The target is octanoyltransferase from Vesicomyosocius okutanii subsp. Calyptogena okutanii: MRVINLGRQDYLNIWDKMKTFTNTRDKNTKDELWIVEHNPVFTQGVSSKPEHILSNTDIPIVQTDRGGQVTYHGPGQVIIYCLFDLKRLGMGVKRIIEIIENSIIDLLRTYTIKAHLKSGAPGVYIDNAKIAALGLRIKQSRIYHGLSLNIDMDLSPFIQINPCGYQNLKVTQLCDLTDSRDTLNIIAKKLSQILINYVSRNRH

The starting design is an 82-residue minibinder: DAIQRVIRAVERARAELKAGAEAAQRGDLPAFLRKLIEFFRALERLARENPDNPRIQDFLEQEAERALRLGRREIREARARQ

This is the structural model for those sequences.
């Protein structure tokens, strides 16, 4: 599996590259993890609703093809895009989601942070605050998109959205929960290695 | 709108607090502590102006907790520089 750190990337450019990789990959193409950050952008998944954006904003809003509802990406949020062939891995999408979730939980545990999942509310939570979001697209047993993990960002854009509808979205981030000085790149490298290990152990 | 006004006000207050933290790192802890107090006063004003918006209330509480964490860190680092 290749791990590629692409740094700060425009959302539309990377989304186009993910689609191209997924459409043109073959049986000999290795699975990839793409580590990125984005400039401020709201992305809407296929379940998104316009009323979940609560404020006029100069932050771009992009309708995407990933699962889920609206979320925010910006500097200080680690993004890992998972470009996998599920048929070759011998895994269903449910297993990949579990691997991503468990990888994030295991990463947070190394910072002495207890995280959990919520039934019916995708993502990784600390108490009632979301620290990570997931969204995938499945096309012909291939996936793209992936996860976001809040590290050291301006969280204020999140008050402009409410994808939960009847419950207010509450978010948190790693730098608010630990005194660790690990950089965003160190954290992304740790998380990608945990992901690789889970995928390797679960291949069939 | 109220959400945008809160965001801009907190951005301005955070910039002042950042300048205060830089002063603490240069040895001027009293200047930082004054900026920290001003920051909490700004959050209190915004909370009073938006009493019925739980998203704004939760955000301001979160910002207050972050500022407290920064305050404790700067005090610890100032003591260590002796």
């Amino acid at each position: 599996m290749r791990v590629i750190n692409l740094g700060r990337q425009d959302y539309l450019n990377i989304w186009d590259k993910m689609k191209t990789f997924t459409n043109t990959r073959d049986k000999n193409t290795k699975d990839e993890l793409w580590i990125v950050e984005h400039n401020p952008v709201f992305t809407q998944g296929v379940s998104s609703k316009p009323e979940h954006i609560l404020s006029n904003t100069d932050i771009p809003i992009v309708q995407t093809d990933r699962g889920g509802q609206v979320t925010y990406h910006g500097p200080g949020q680690v993004i890992i895009y998972c470009l996998f062939d599920l048929k070759r891995l011998g895994m269903g999408v449910k297993r990949i989601i579990e691997i991503i979730e468990n990888s994030i939980i295991d990463l947070l545990r190394t910072y002495t942070i207890k995280a959990h999942l919520k039934s019916g509310a995708p993502g990784v939570y600390i108490d009632n605050a979301k620290i990570a979001a997931l969204g995938l697209r499945i096309k012909q047993s291939r996936i793209y998109h992936g996860l976001s993990l809040n590290i050291d960002m301006d969280l204020s854009p999140f008050i402009q959205i409410n994808p939960c509808g009847y419950q207010n979205l509450k978010v948190t981030q790693l730098c608010d929960l630990t005194d660790s000085r690990d950089t965003l790149n160190i954290i992304a490298k740790k998380l990608s290695q945990i992901l690789i290990n889970y995928v390797s152990r679960n291949r069939h | 709108d109220a959400i945008q006004r809160v965001i801009r006000a907190v951005e301005r207050a955070r910039a002042e607090l950042k300048a205060g933290a830089e002063a603490a790192q240069r040895g001027d802890l009293p200047a930082f502590l004054r900026k920290l107090i001003e920051f909490f006063r700004a959050l209190e004003r915004l909370a009073r102006e938006n009493p019925d918006n739980p998203r704004i209330q939760d955000f301001l509480e979160q910002e207050a907790e972050r500022a407290l964490r920064l305050g404790r860190r700067e005090i610890r680092e100032a003591r260590a520089r002796q």

The binder's first and third helices face target residues 54–59 and parts of 152–181. The site mixes hydrophobic side chains (Leu54, Ile159), polar ones (Ser156, Gln160) and several aspartates. All structures and binding outcomes here come from a model, and none is measured.

## Trial 1: Positions 21 and 25

Q: What do Ala21→Arg and Gln25→Glu do in the binder's first helix?

A: The pair is predicted to make no real difference, so the starting design remains the current lead. Neither position holds a lasting contact with the target, with or without the new charges.

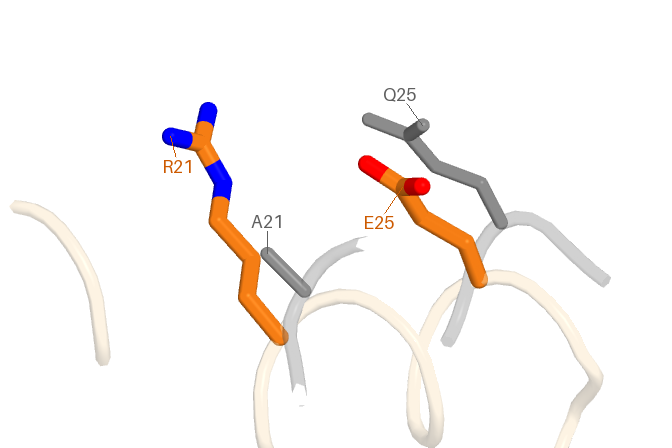
Ala21→Arg and Gln25→Glu, with old side chains gray and new ones orange; target residues, blue in close-ups, are too distant to appear here. In every panel, a dashed line is a polar contact in that particular model; the text counts only contacts that most of the models share.

## Trial 2: Positions 11 and 21

Q: What if Ala21→Arg comes with Glu11→Arg, on the same helix?

A: The result is a slight predicted gain, and both mutations are kept. Binder Glu11 sits near the like-charged target Asp154, whereas Arg11 forms a salt bridge with it. Arg21 still has no steady partner. Turning repulsion into attraction plausibly explains the gain, although Glu11→Arg is not tested alone.

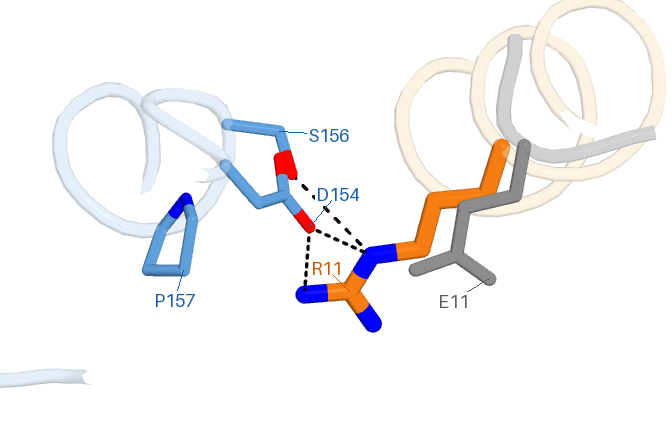
Glu11→Arg beside target Asp154, Ser156 and Pro157.

## Trial 3: Position 3

Q: How does Ile3→Leu fare near the start of the first helix?

A: It is predicted to bind more weakly and is dropped. Leucine branches farther from the backbone, and here it keeps target Ser55 and Ile159 while trading Gln160 for Leu54. Neighboring binder Gln4 loses its hydrogen bonds to target Ser55, Asn56 and Gln160, which may be the cost in this setting.

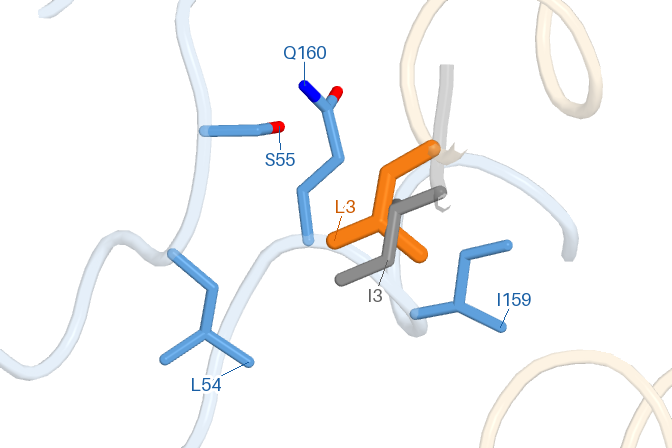
Ile3→Leu among target Leu54, Ser55, Ile159 and Gln160.

## Trial 4: Position 7

Q: What follows from Ile7→His, a helical turn farther along?

A: It comes out slightly ahead in the prediction and joins the current lead. Both side chains rest against target Ser156 and Gln160, but histidine touches Pro157 in place of Ile159 and hydrogen-bonds to Gln160. A polar ring may suit this partly polar patch. Elsewhere, binder Arg21 gains a salt bridge to target Asp152, while Arg11 loses its bridge.

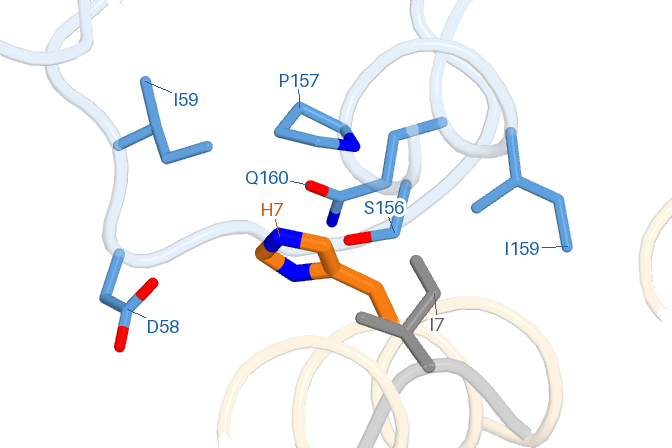
Ile7→His with target Ser156, Pro157, Ile159 and Gln160.

## Trial 5: Positions 7 and 58

Q: What happens when His7→Ile is paired with Asp58→Glu in the binder's third helix?

A: The prediction is essentially level, and the current lead stays. Binder Ile7 cannot keep the hydrogen bond to target Gln160, but binder Gln4 regains bonds to target Ser55 and Gln160, perhaps compensating. Either acid at binder position 58 only grazes the target.

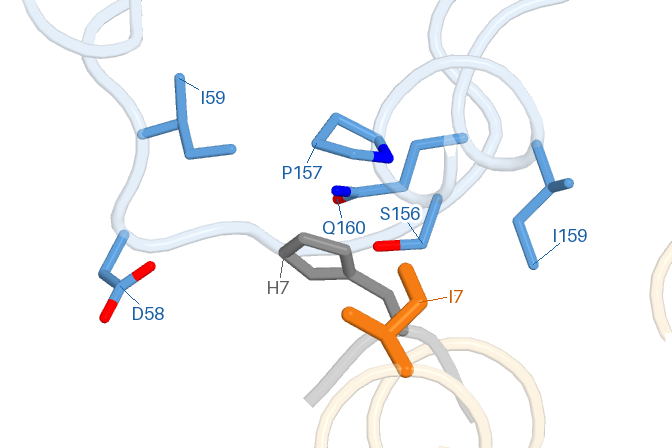
His7→Ile with target Ser156, Pro157, Ile159 and Gln160.

## Trial 6: Position 76

Q: Does Arg76→His, late in the third helix, matter?

A: It is predicted to be harmless but no improvement, and is not kept. The salt bridge to target Asp179 disappears and histidine finds no stable contact, suggesting that this bridge contributes little.

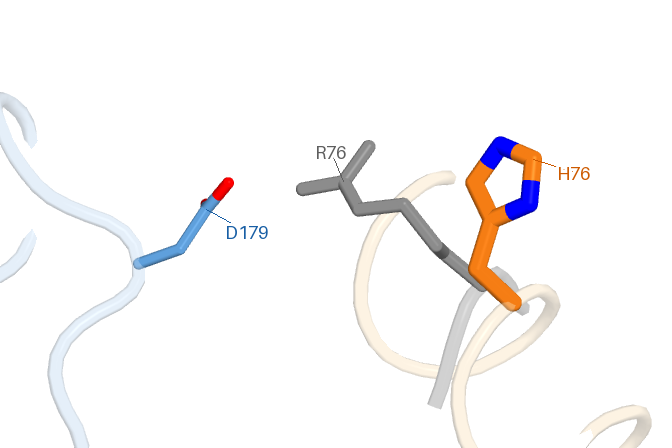
Arg76→His near target Asp179.

## Trial 7: Positions 3 and 26

Q: How do Ile3→Leu and Arg26→Gly fare together in the first helix?

A: The design is predicted to bind more tightly and becomes the current lead. Binder Leu3 adds target Leu54, this time retaining Gln160 along with Ser55 and Ile159. Binder Val6 now meets target Ile159, binder Phe59 reaches target Leu155, and His7 shifts its hydrogen bond to target Ser156. Position 26 has no lasting contact either way.

Since leucine alone is a predicted loss in trial 3, the difference may come from Gly26, from the His7 acquired since, or from both.

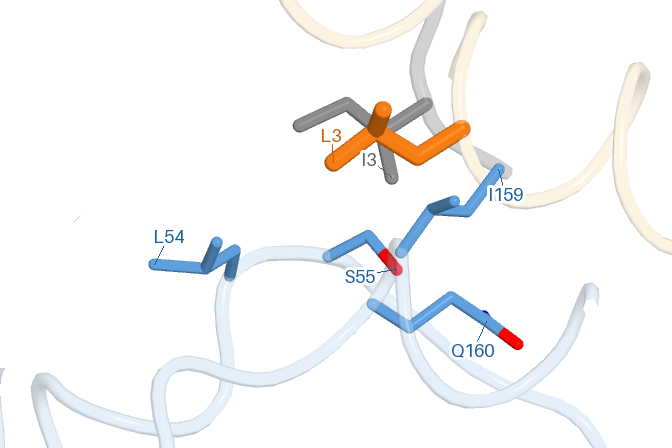
Ile3→Leu against target Leu54, Ser55, Ile159 and Gln160.

## Trial 8: Position 7

Q: What does a larger ring, His7→Tyr, do?

A: It is computed to be about neutral, so histidine stays. Tyrosine preserves the packing against target Ile59, Pro157 and Gln160, and its backbone hydrogen-bonds to target Ser156. The rings appear to do much the same job.

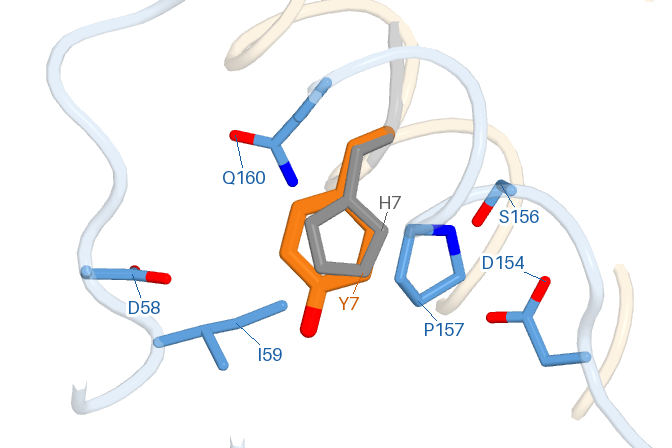
His7→Tyr with target Ile59, Ser156, Pro157 and Gln160.

## Trial 9: Positions 10 and 59

Q: What about Val10→Ser in the first helix with Phe59→His in the third?

A: This is a large predicted loss, and neither is kept. Binder Val10 lies against target Ser156, which serine only brushes. Binder His59 keeps target Ser156 and Ile159 but loses Leu155. Both mutations make hydrophobic side chains polar, probably loosening the packing, though their effects cannot be separated.

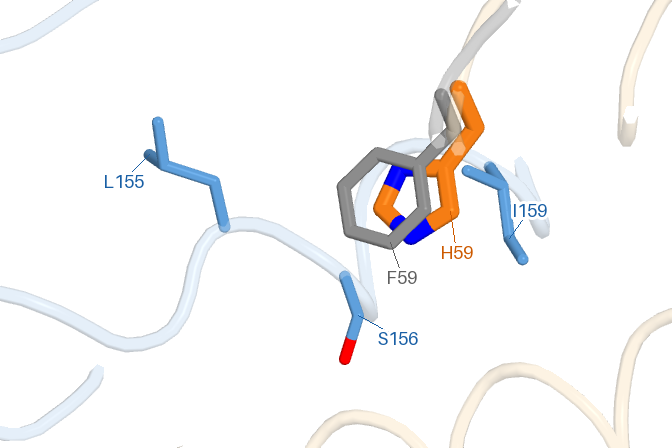
Phe59→His beside target Leu155, Ser156 and Ile159.

## Trial 10: Positions 55 and 77

Q: How do Arg55→Asn and Glu77→Leu, at opposite ends of the third helix, turn out?

A: They come out far behind in the prediction and are discarded. Binder Arg55 touches target Leu54 and hydrogen-bonds to Asn162 and the backbone of Ile159 and Ile161. The shorter asparagine engages only target Asn168. Leu77 still touches target Arg181 but cannot form Glu77's salt bridge, and binder Glu74 loses its own bridge there. Either mutation could be responsible.

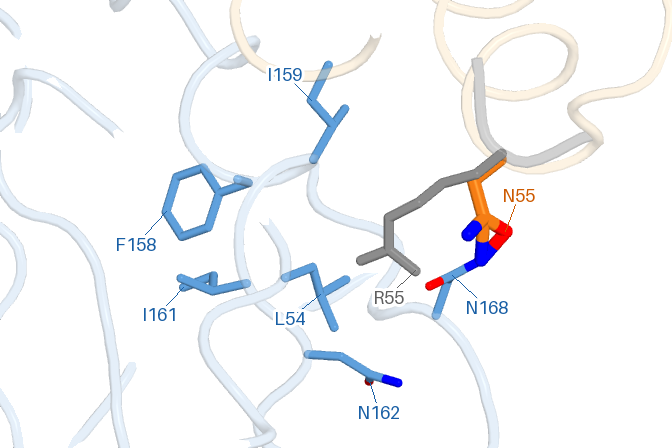
Arg55→Asn with target Leu54, Ile159, Ile161, Asn162 and Asn168.

## Trial 11: Positions 4 and 7

Q: What comes of Gln4→Arg with His7→Phe in the first helix?

A: The pair is computed to be strongly unfavorable and is dropped. In the current lead, Gln4 hydrogen-bonds to the backbone of target Asn56, and His7 to target Ser156. Phenylalanine's ring lacks such bonding groups, but the variant cannot be placed reliably on the target, so contacts cannot explain the result.

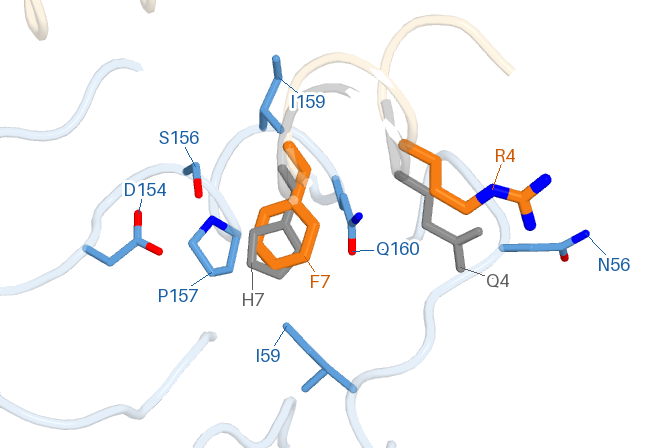
Gln4→Arg and His7→Phe near target Asn56, Ser156 and Gln160.

## Trial 12: Positions 7 and 11

Q: What do His7→Asp and Arg11→Tyr do on that same helix face?

A: They are predicted to be very harmful, and the current lead stands. The mutations remove His7's packed ring and an arginine that skims target Asp154 and Ser156. Added negative charge near Asp154 might be repelled, but the modelled placement is too uncertain to confirm this.

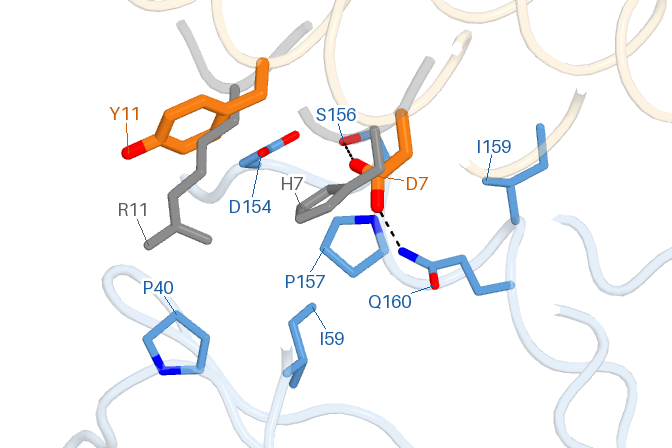
His7→Asp and Arg11→Tyr near target Asp154, Ser156 and Pro157.

## Trial 13: Positions 4 and 7

Q: What if both positions turn hydrophobic, through Gln4→Leu and His7→Ile?

A: Weaker binding is predicted, so neither is adopted. Their hydrogen bonds to target Asn56 and Ser156 vanish. Ile7 moves onto target Ile159, while binder Leu3 and Val6 lose hold of it. New salt bridges from binder Arg11 and Arg14 to target Asp154 apparently fail to compensate.

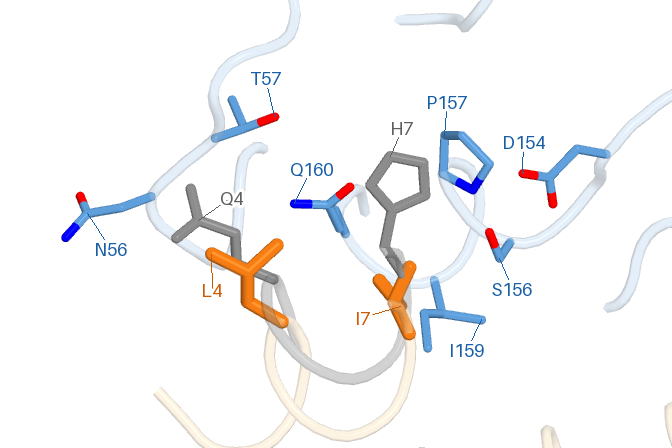
Gln4→Leu and His7→Ile with target Asn56, Ser156, Ile159 and Gln160.

## Trial 14: Positions 7 and 45

Q: How does His7→Ile fare with Arg45→Glu in the second helix?

A: The predicted loss is large, and both are rejected. Ile7 gives up target Ile59, Pro157 and the hydrogen bond to Ser156, and binder Leu3 leaves target Leu54. Position 45 has no persistent target contact in either form. Isoleucine at 7 matters little in trials 4 and 5, so the changed surroundings or the charge reversal may contribute; the contacts do not settle which.

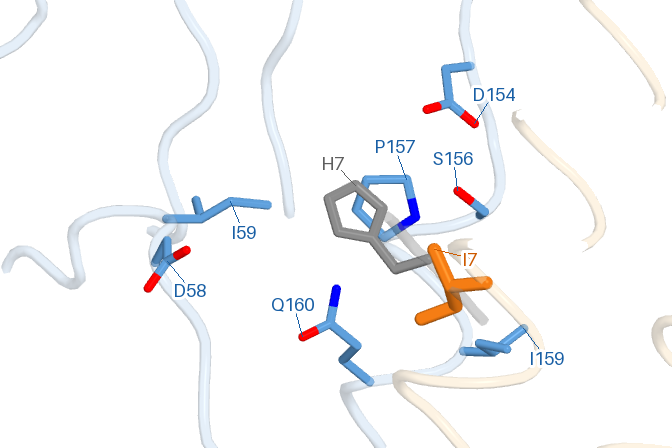
His7→Ile among target Ile59, Ser156, Pro157 and Ile159.

## The resulting design

The best design is that of trial 7: DALQRVHRAVRRARAELKAGREAAQGGDLPAFLRKLIEFFRALERLARENPDNPRIQDFLEQEAERALRLGRREIREARARQ

It carries Ile3→Leu, Ile7→His, Glu11→Arg, Ala21→Arg and Arg26→Gly. It comes out far ahead of the start in the prediction, with moderate confidence in its modelled interface.

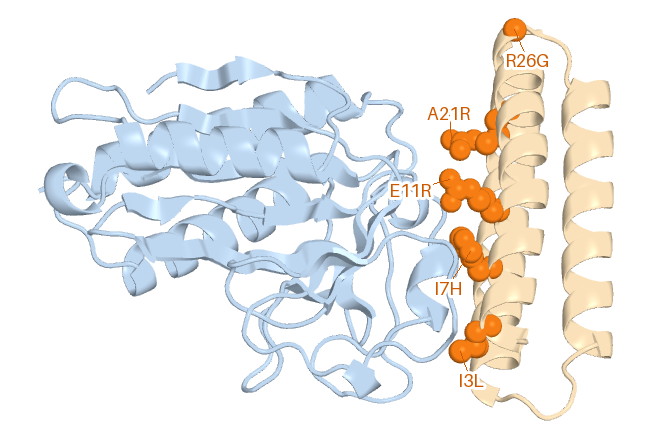
The final complex, with the target pale blue, the binder pale orange and side chains that differ from the start as orange spheres.

## What this target wants

The predictions favor a hydrophobic center, with binder Leu3, Val6, Val10 and Phe59 covering target Leu54, Leu155, Ser156 and Ile159. Leucine at 3 is favored only in the company of His7 and Gly26. At binder position 7, a polar ring, histidine or tyrosine, fits against target Ile59, Pro157 and Gln160.

Around that center, they favor hydrogen bonders: binder Gln4 for the backbone of target Asn56, and the long Arg55 for target Ile159, Ile161 and Asn162. Binder arginines 14, 21, 66 and 73 complement target Asp152, Asp176 and Asp179, while binder glutamates 74 and 77 meet target Arg181. Not every salt bridge matters, as Arg76 suggests.

The predictions discourage making binder positions 10 and 59 polar, replacing Arg55 and Glu77, replacing Gln4 and His7, or losing His7 while making the binder more negative. Each warning rests on paired mutations and applies most firmly to the pairs tried.